Side-chain choices in a minibinder for the molybdopterin synthase sulfur carrier subunit

The target is a bacterial molybdopterin synthase sulfur carrier subunit, a protein that delivers sulfur during molybdenum cofactor synthesis. The sequence used, possibly one domain of it, is: MSTVKFPSVLRANVGGAREVEAGGSTIGEVLDALVAAYPALRDQLFTDEGELNRFVNVYLNGQDVRYLDGPSTPVAAADEVRLLPAMAGGAGEARRTASGETRRSWGDEAWRPAAR

The site spans strands, short helical stretches and loops, with hydrophobic side chains alongside several arginines. The binder is a helical protein of 80 residues, starting from this sequence: SMFSDQEFIDATLEFATDLFEDIMNNGGSEAKIKMVLENFEEFMAGLKRRAKESPAYHDDYMEAAKQVDRMYKKVAKLLQ

A model of the two together, with the target as the first chain:
């Protein structure tokens, strides 16, 4: 299982924990496992359309997964996953750009969790 | 929006501080040190960009960027 660390703004949604352990062999599976365990995280992590909220970045062992394989990025035991706010203009629109901001779209199968 | 200006600043500084404390207390390979420095560069760039976009929080963003820069300089010495 990997360790997931939360910024203070999300800790209320995980019972105040600074970190938790989560299963999953990819970033996508880890995030799905987090939402399954902590349903309150869903609206913080995912849009109504099921895409990863553009205001959240995911790091694996200090590397931004947008520059790896995105949700398909492999996760091993003892890996560290960190969630961090990504400021795309503060209170700005959370739209997904049609030009497919390349750093965020990891190909056209941009993050789409099975959760609602 | 999901995060206020202060929430972004706090989360960024917390992550930077965790990376800083880990590398300074526990060490790491040259590759890990360079990765931490790259993260700090990204954090400073993001904070400075937000400073330009948010006049009401400009000084708060710039102060946070200076804090990350101080951590950056200390970690960079590990490569010397």
């Amino acid at each position: 299982m990997s360790t997931v660390k939360f910024p203070s703004v999300l800790r209320a949604n995980v019972g105040g924990a600074r970190e938790v352990e989560a299963g999953g062999s990819t970033i996508g599976e880890v995030l799905d496992a987090l939402v399954a365990a902590y349903p309150a995280l869903r609206d913080q992590l995912f849009t109504d359309e099921g895409e990863l909220n553009r205001f959240v970045n995911v790091y694996l062992n200090g590397q931004d997964v947008r520059y790896l394989d995105g949700p398909s990025t492999p996760v091993a035991a003892a890996d560290e996953v960190r969630l961090l706010p990504a400021m795309a203009g503060g209170a700005g629109e959370a739209r997904r750009t049609a030009s497919g901001e390349t750093r965020r779209s990891w190909g056209d199968e941009a993050w789409r969790p099975a959760a609602r | 929006s999901m995060f206020s200006d202060q929430e972004f600043i706090d989360a960024t500084l917390e992550f930077a501080t965790d990376l800083f404390e880990d590398i300074m207390n526990n060490g790491g390979s040259e590759a890990k040190i360079k990765m931490v420095l790259e993260n700090f560069e990204e954090f400073m760039a993001g904070l400075k960009r937000r400073a330009k976009e948010s006049p009401a929080y400009h000084d708060d963003y710039m102060e946070a960027a200076k804090q990350v820069d101080r951590m950056y300089k200390k970690v960079a010495k590990l490569l010397q």

Initially, the binder's opening loop and first helix lie against target residues including Val9, Arg11, Phe55, Tyr59, Arg82, Leu84 and Pro85, while its second helix meets the target's Gly62, Gln63, Leu84 and Met87. All structures and binding effects here are model predictions, not experimental findings. Each variant carries a mutation in the binder and is compared with the template, meaning the best design so far.

What does Arg49Lys do in the second helix? It is predicted to be tolerated. Arginine only grazes the target's Met87, and lysine is just as marginal against Ala88. The swap keeps a long, positive side chain at the edge of the site, which may be why it matters little. The starting design remains the template.

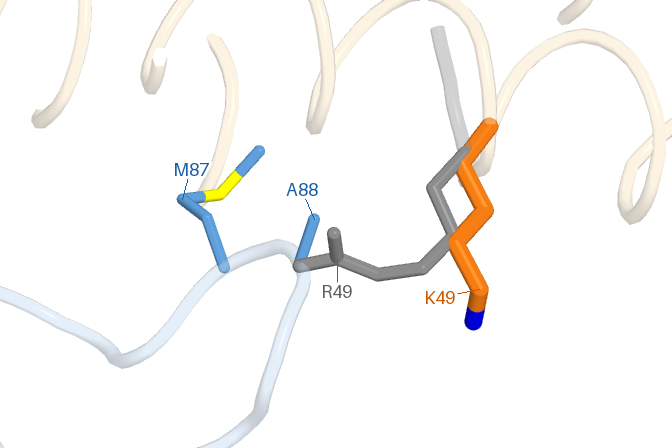
Arg49Lys is shown with the old side chain in gray, the new one in orange, and the target's Met87 and Ala88 in blue. Only one of the repeated predictions is pictured each time, with dashes for its possible hydrogen bonds; some don't hold up in repeat predictions, and the text doesn't count them.

How does Tyr61Leu, in the third helix, fare? Computed binding stays level, and the mutation is not kept. Neither side chain makes lasting contact with the target. Elsewhere, the binder's Glu42 gains a hydrogen bond to the target's Tyr59, with no evident benefit.

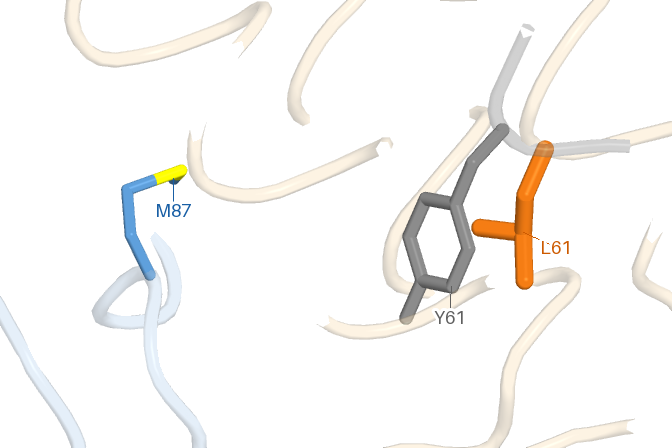
The binder's Tyr61Leu is drawn with the target's Met87.

What follows from Glu14Gly in the first helix? Computed binding goes down, so glutamate stays. It forms a salt bridge with the target's Arg11 and a hydrogen bond to the backbone of Ser8, whereas the glycine variant cannot be placed reliably on the target. Glycine has no side chain to make such bonds and may also loosen the helix.

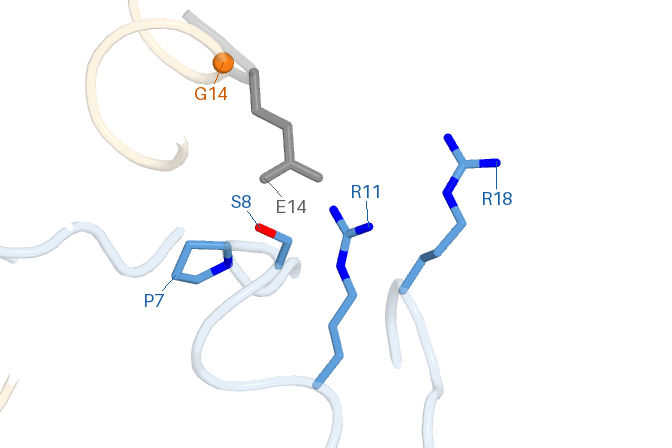
Glu14Gly appears with the target's Pro7, Ser8, Arg11 and Arg18.

Does Met2Leu in the opening loop make a difference? It is predicted to be tolerated, leaving the template as it is. Methionine rests against the target's Gln44, Asn53 and Phe55, while leucine keeps only Phe55. Hydrophobic contact with that ring may be all this position needs to supply.

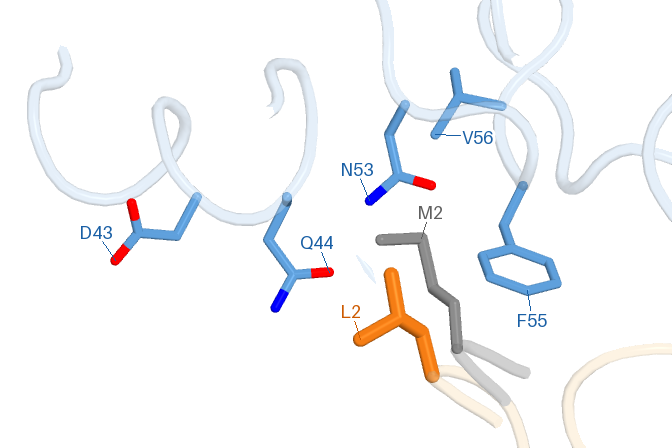
Met2Leu is shown among target residues including Gln44, Asn53 and Phe55.

What comes of Phe15Leu in the first helix? It is predicted to be damaging, and the template keeps phenylalanine. The ring nestles against the target's Tyr59, Arg82 and Leu84, while the leucine variant has no dependable position on the target. Leucine is hydrophobic too, so the size and flat shape of the ring probably matter.

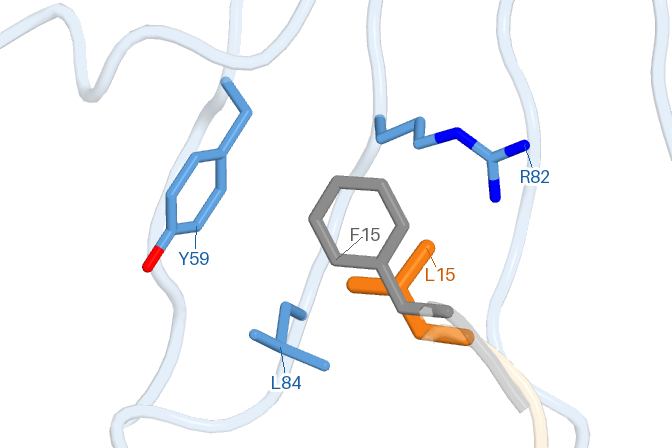
Phe15Leu is displayed with the target's Tyr59, Arg82 and Leu84.

What about Glu53Asp in the second helix? Computed binding hardly moves, and the template stands. Glutamate just brushes the target's Gly89, and the shorter aspartate has no regular partner on the target. The charge is conserved, and there is apparently little contact to lose.

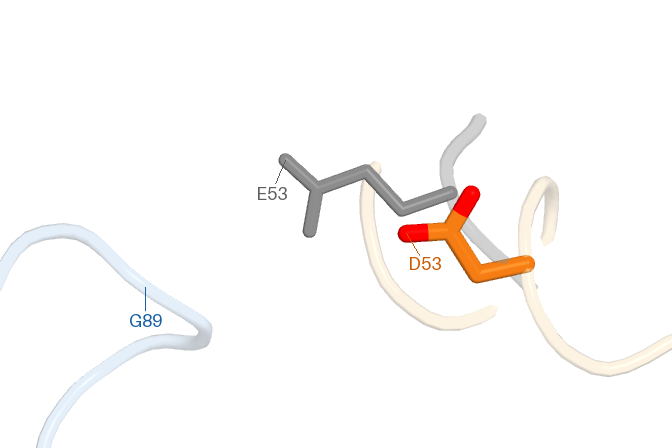
The binder's Glu53Asp is seen with the target's Gly89.

How does Glu7Leu in the first helix turn out? The mutation is predicted to be damaging and is dropped. Glutamate lies against the target's Val9, but with leucine the model finds no convincing arrangement of the complex. Leucine might seem a natural partner for valine, so that contact does not explain the result; the position may prefer a polar or acidic group.

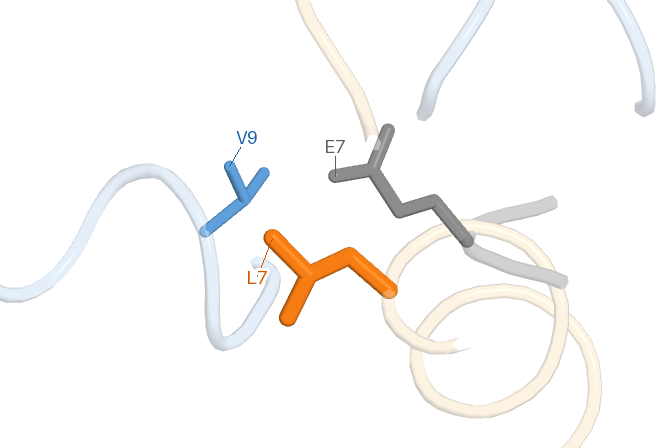
Glu7Leu is pictured with the target's Val9.

What happens with Asn39Tyr in the second helix? Computed binding goes down, and asparagine is retained. Its small amide forms a hydrogen bond to the backbone of the target's Gly62, while the tyrosine variant's placement is uncertain. A bulky ring probably cannot reproduce such a close approach to the target's loop.

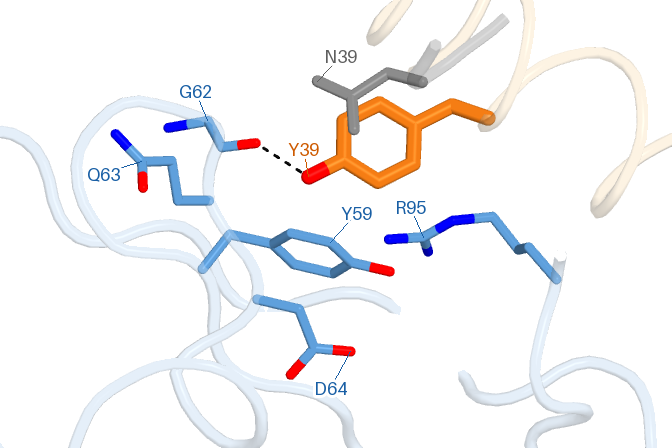
Asn39Tyr is drawn with the target's Tyr59, Gly62, Gln63, Asp64 and Arg95.

And Met35Thr, one turn earlier? This is predicted to be tolerated, but it is not adopted. Methionine sits against the target's Gly62 and Gln63, which the shorter threonine scarcely reaches. The binder's Phe3 also loses contact with the target's Val56. These particular contacts appear dispensable.

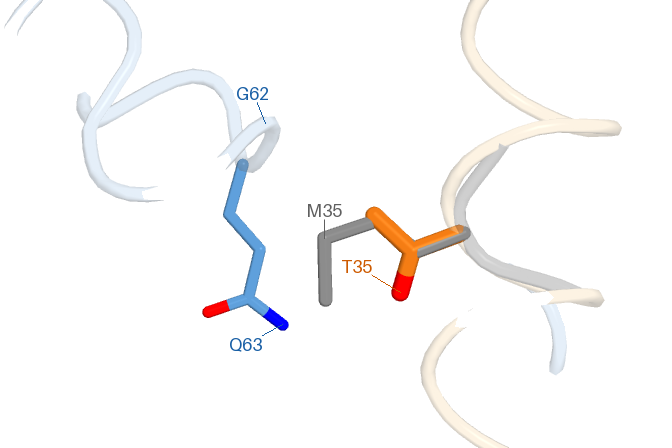
Met35Thr is shown with the target's Gly62 and Gln63, the old binder overlaid on the new pose.

What is the effect of Phe43Leu in the second helix? Computed binding is about the same, so the template is unchanged. Phenylalanine touches the target's Leu84, whereas leucine has no consistent contact, and the binder's Glu14 loses its hydrogen bond to the target's Ser8 backbone. Neither interaction seems to contribute much in this setting.

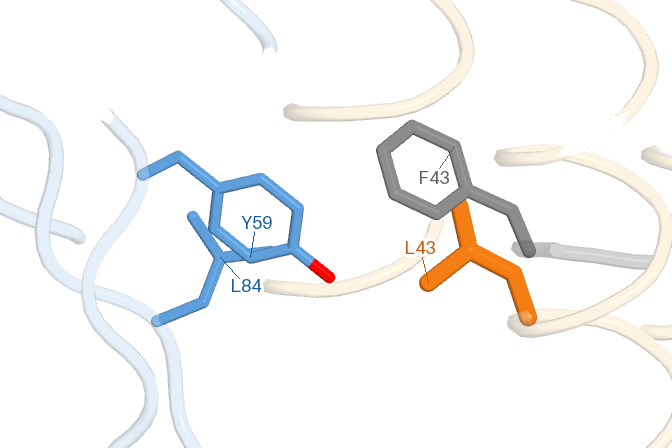
Phe43Leu appears with the target's Tyr59 and Leu84.

Does Ser1Arg matter at the start of the chain? It is predicted to be tolerated and is not carried forward. Serine makes no sustained contact, while arginine skims the target's Val9, Asp43, Gln44, Asn53 and Phe55. A flexible side chain on a chain end can probably reach many residues without settling against any.

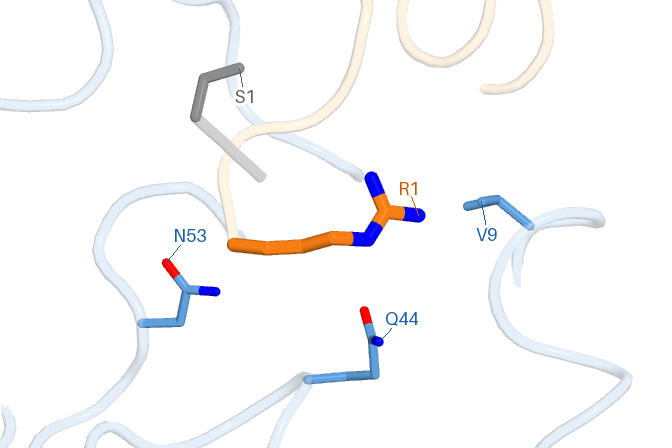
Ser1Arg is drawn with the target's Val9, Gln44 and Asn53, the old binder superimposed on the new pose.

How does Phe43Trp compare? It is predicted to be advantageous, and this variant becomes the template. Tryptophan keeps the contact with the target's Leu84 and also reaches Tyr59, both packing against it and forming a hydrogen bond. Its larger ring carries an NH group that phenylalanine and leucine lack, so added surface and a polar bond plausibly explain the gain. Elsewhere, the binder's Glu38 meets the target's Ala98, and the binder's Met35 leaves the target's Gln63.

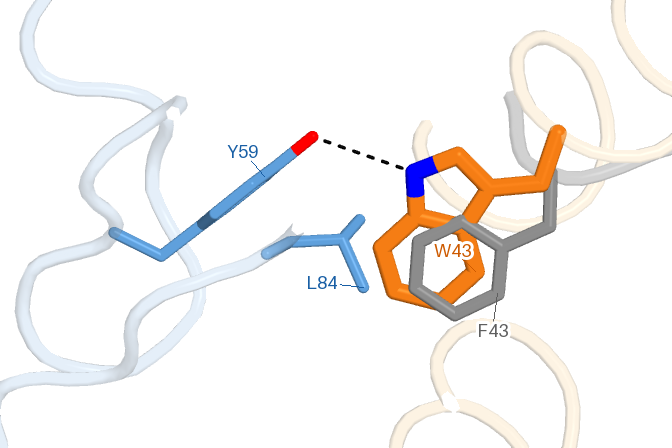
Phe43Trp is shown with the target's Tyr59 and Leu84.

What does Phe3Ser do in the opening loop? Computed binding goes down, and the mutation is discarded. Phenylalanine fits into a hydrophobic patch formed by the target's Val9, Leu10, Phe55, Val56 and Pro85. With serine, the modelled complex is unreliable, probably because a small polar side chain leaves that patch uncovered.

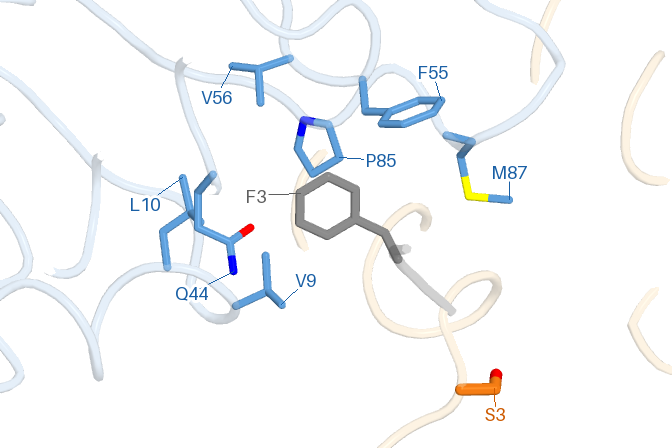
Phe3Ser is overlaid on the template's pose, among target residues including Val9, Leu10, Phe55, Val56 and Pro85.

Where does Leu47Phe in the second helix lead? Computed binding goes up, and the template now carries Phe43Trp/Leu47Phe. Leucine has no persistent contact with the target, but phenylalanine reaches its Met87. Aromatic rings pair well with methionine, which may account for the gain. The binder's Met2 also picks up the target's Asn53, while the binder's Glu38 lets go of the target's Ala98.

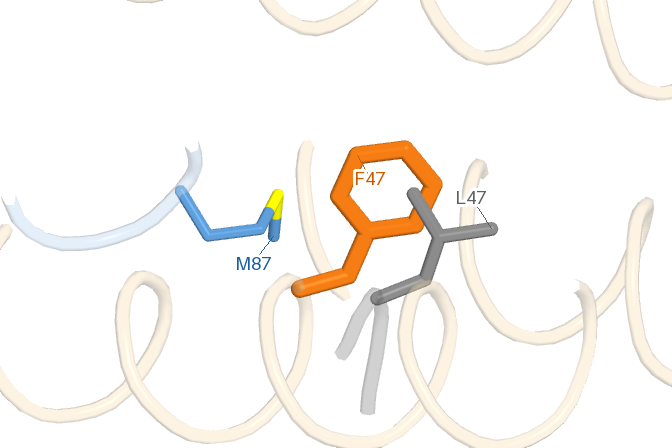
Leu47Phe is pictured with the target's Met87.

And Glu7Asp, back in the first helix? It is predicted to be advantageous and joins the template. Both side chains rest against the target's Val9, so the contacts offer no clear reason. Taken with the leucine variant, the result suggests that an acidic group suits this position and that a shorter one fits better.

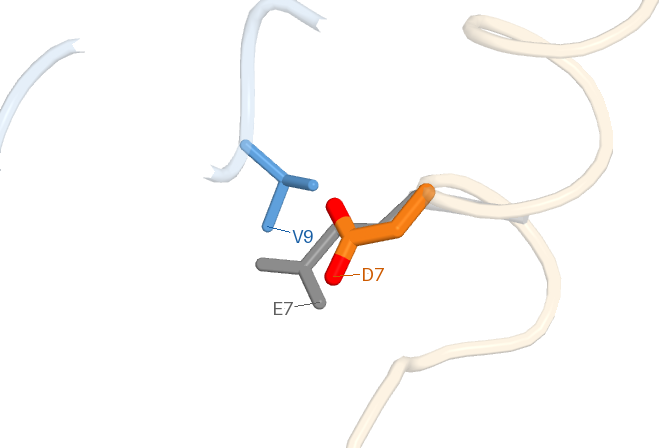
Glu7Asp appears with the target's Val9.

How does Glu14Leu fare? Computed binding goes down, so the template keeps glutamate. The salt bridge to the target's Arg11 disappears, and leucine only grazes Arg11 and Arg82. The binder's Met35 regains the target's Gln63 without making up the loss. Leucine suits a helix far better than glycine does, so the missing negative charge is the likelier cause of both setbacks here.

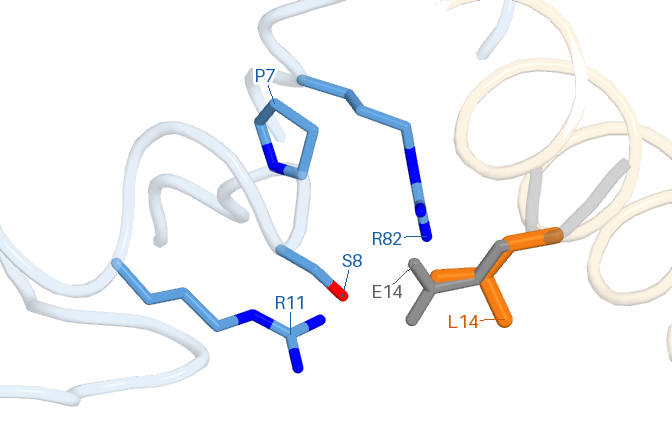
Glu14Leu is drawn with the target's Pro7, Ser8, Arg11 and Arg82.

What happens with Phe15Gln? It is predicted to be severely damaging and is not kept. Glutamine still touches the target's Arg82 and Leu84 but loses Tyr59, and the binder shifts on the target. Together with the leucine variant, this suggests that an aromatic ring here helps anchor the first helix to the target's strands.

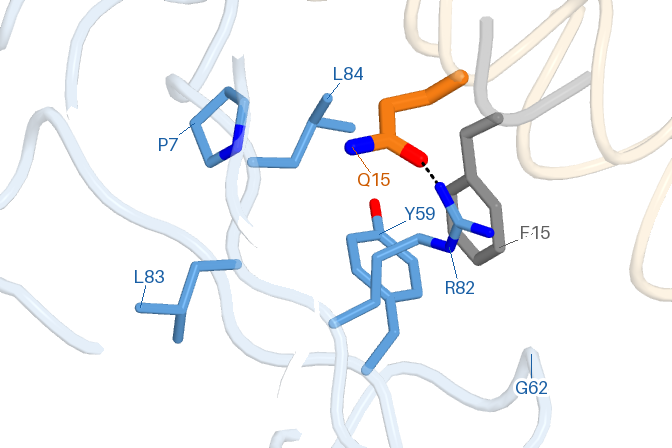
Phe15Gln is seen among target residues including Tyr59, Arg82 and Leu84.

What is the effect of Phe8Ile in the first helix? Computed binding goes up sharply, making this variant the template. Phenylalanine spreads over the target's Pro85, Ala86 and Met87, whereas isoleucine touches only Met87, which the binder's Trp43 now reaches as well. The smaller, branched side chain may give its neighbors room to close around that methionine, with better fit outweighing the lost contacts.

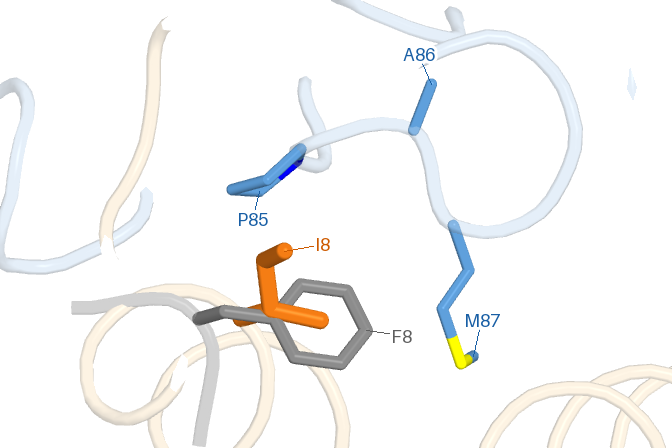
Phe8Ile is displayed with the target's Pro85, Ala86 and Met87.

What about Gln6Glu, early in the same helix? It is predicted to be tolerated, and the template stands. Neither side chain engages the target in any lasting way, so the added charge presumably has no partner there.

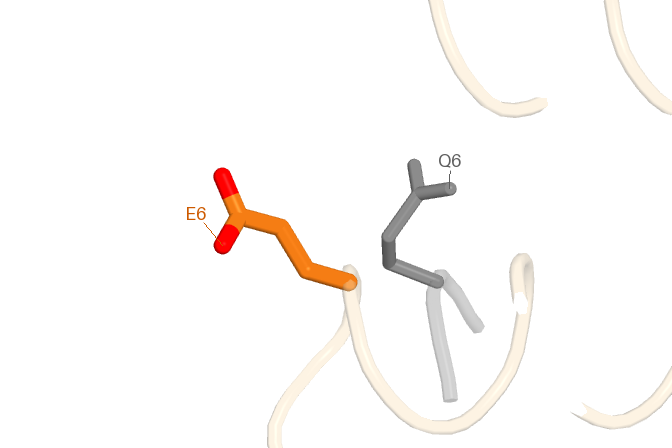
Gln6Glu is shown with no target residue near enough to draw.

The best design overall carries Glu7Asp/Phe8Ile/Phe43Trp/Leu47Phe. Its computed binding is far better than that of the starting design, and its interface is modelled with confidence. Its sequence is: SMFSDQDIIDATLEFATDLFEDIMNNGGSEAKIKMVLENFEEWMAGFKRRAKESPAYHDDYMEAAKQVDRMYKKVAKLLQ

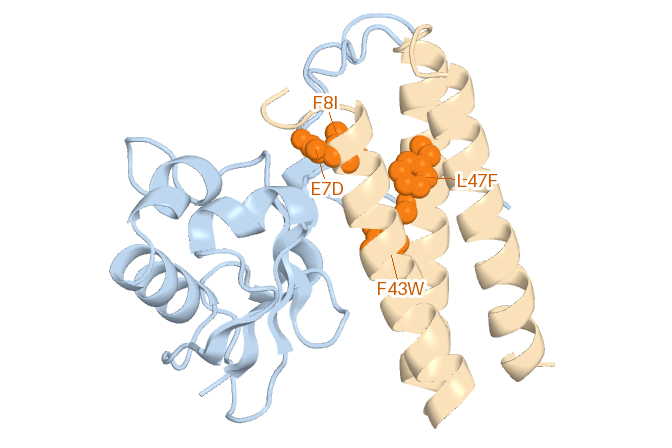
The final complex has the target in pale blue and the binder in pale orange, with side chains that differ from the start as orange spheres.

What, then, does this target want from a binder? The predictions favor aromatic anchors: the binder's Phe3 in the target's hydrophobic patch around Phe55, and the binder's Phe15 and Trp43 against the target's Tyr59 and Leu84, with tryptophan adding a hydrogen bond. They also favor hydrophobic packing around the target's Met87, supplied by a compact isoleucine at binder position 8 and rings at positions 43 and 47. Among the binder's polar residues, they favor Glu14 opposite the target's Arg11, a short acid at position 7, and the small amide of Asn39 against the target's Gly62 backbone.

The same predictions argue against giving up the rings at binder positions 3 and 15, removing the charge at 14, placing leucine at 7, or putting a bulky ring at 8 or 39. The mutations tried at binder positions 1, 2, 6, 35, 49, 53 and 61 leave computed binding about the same, suggesting more freedom there.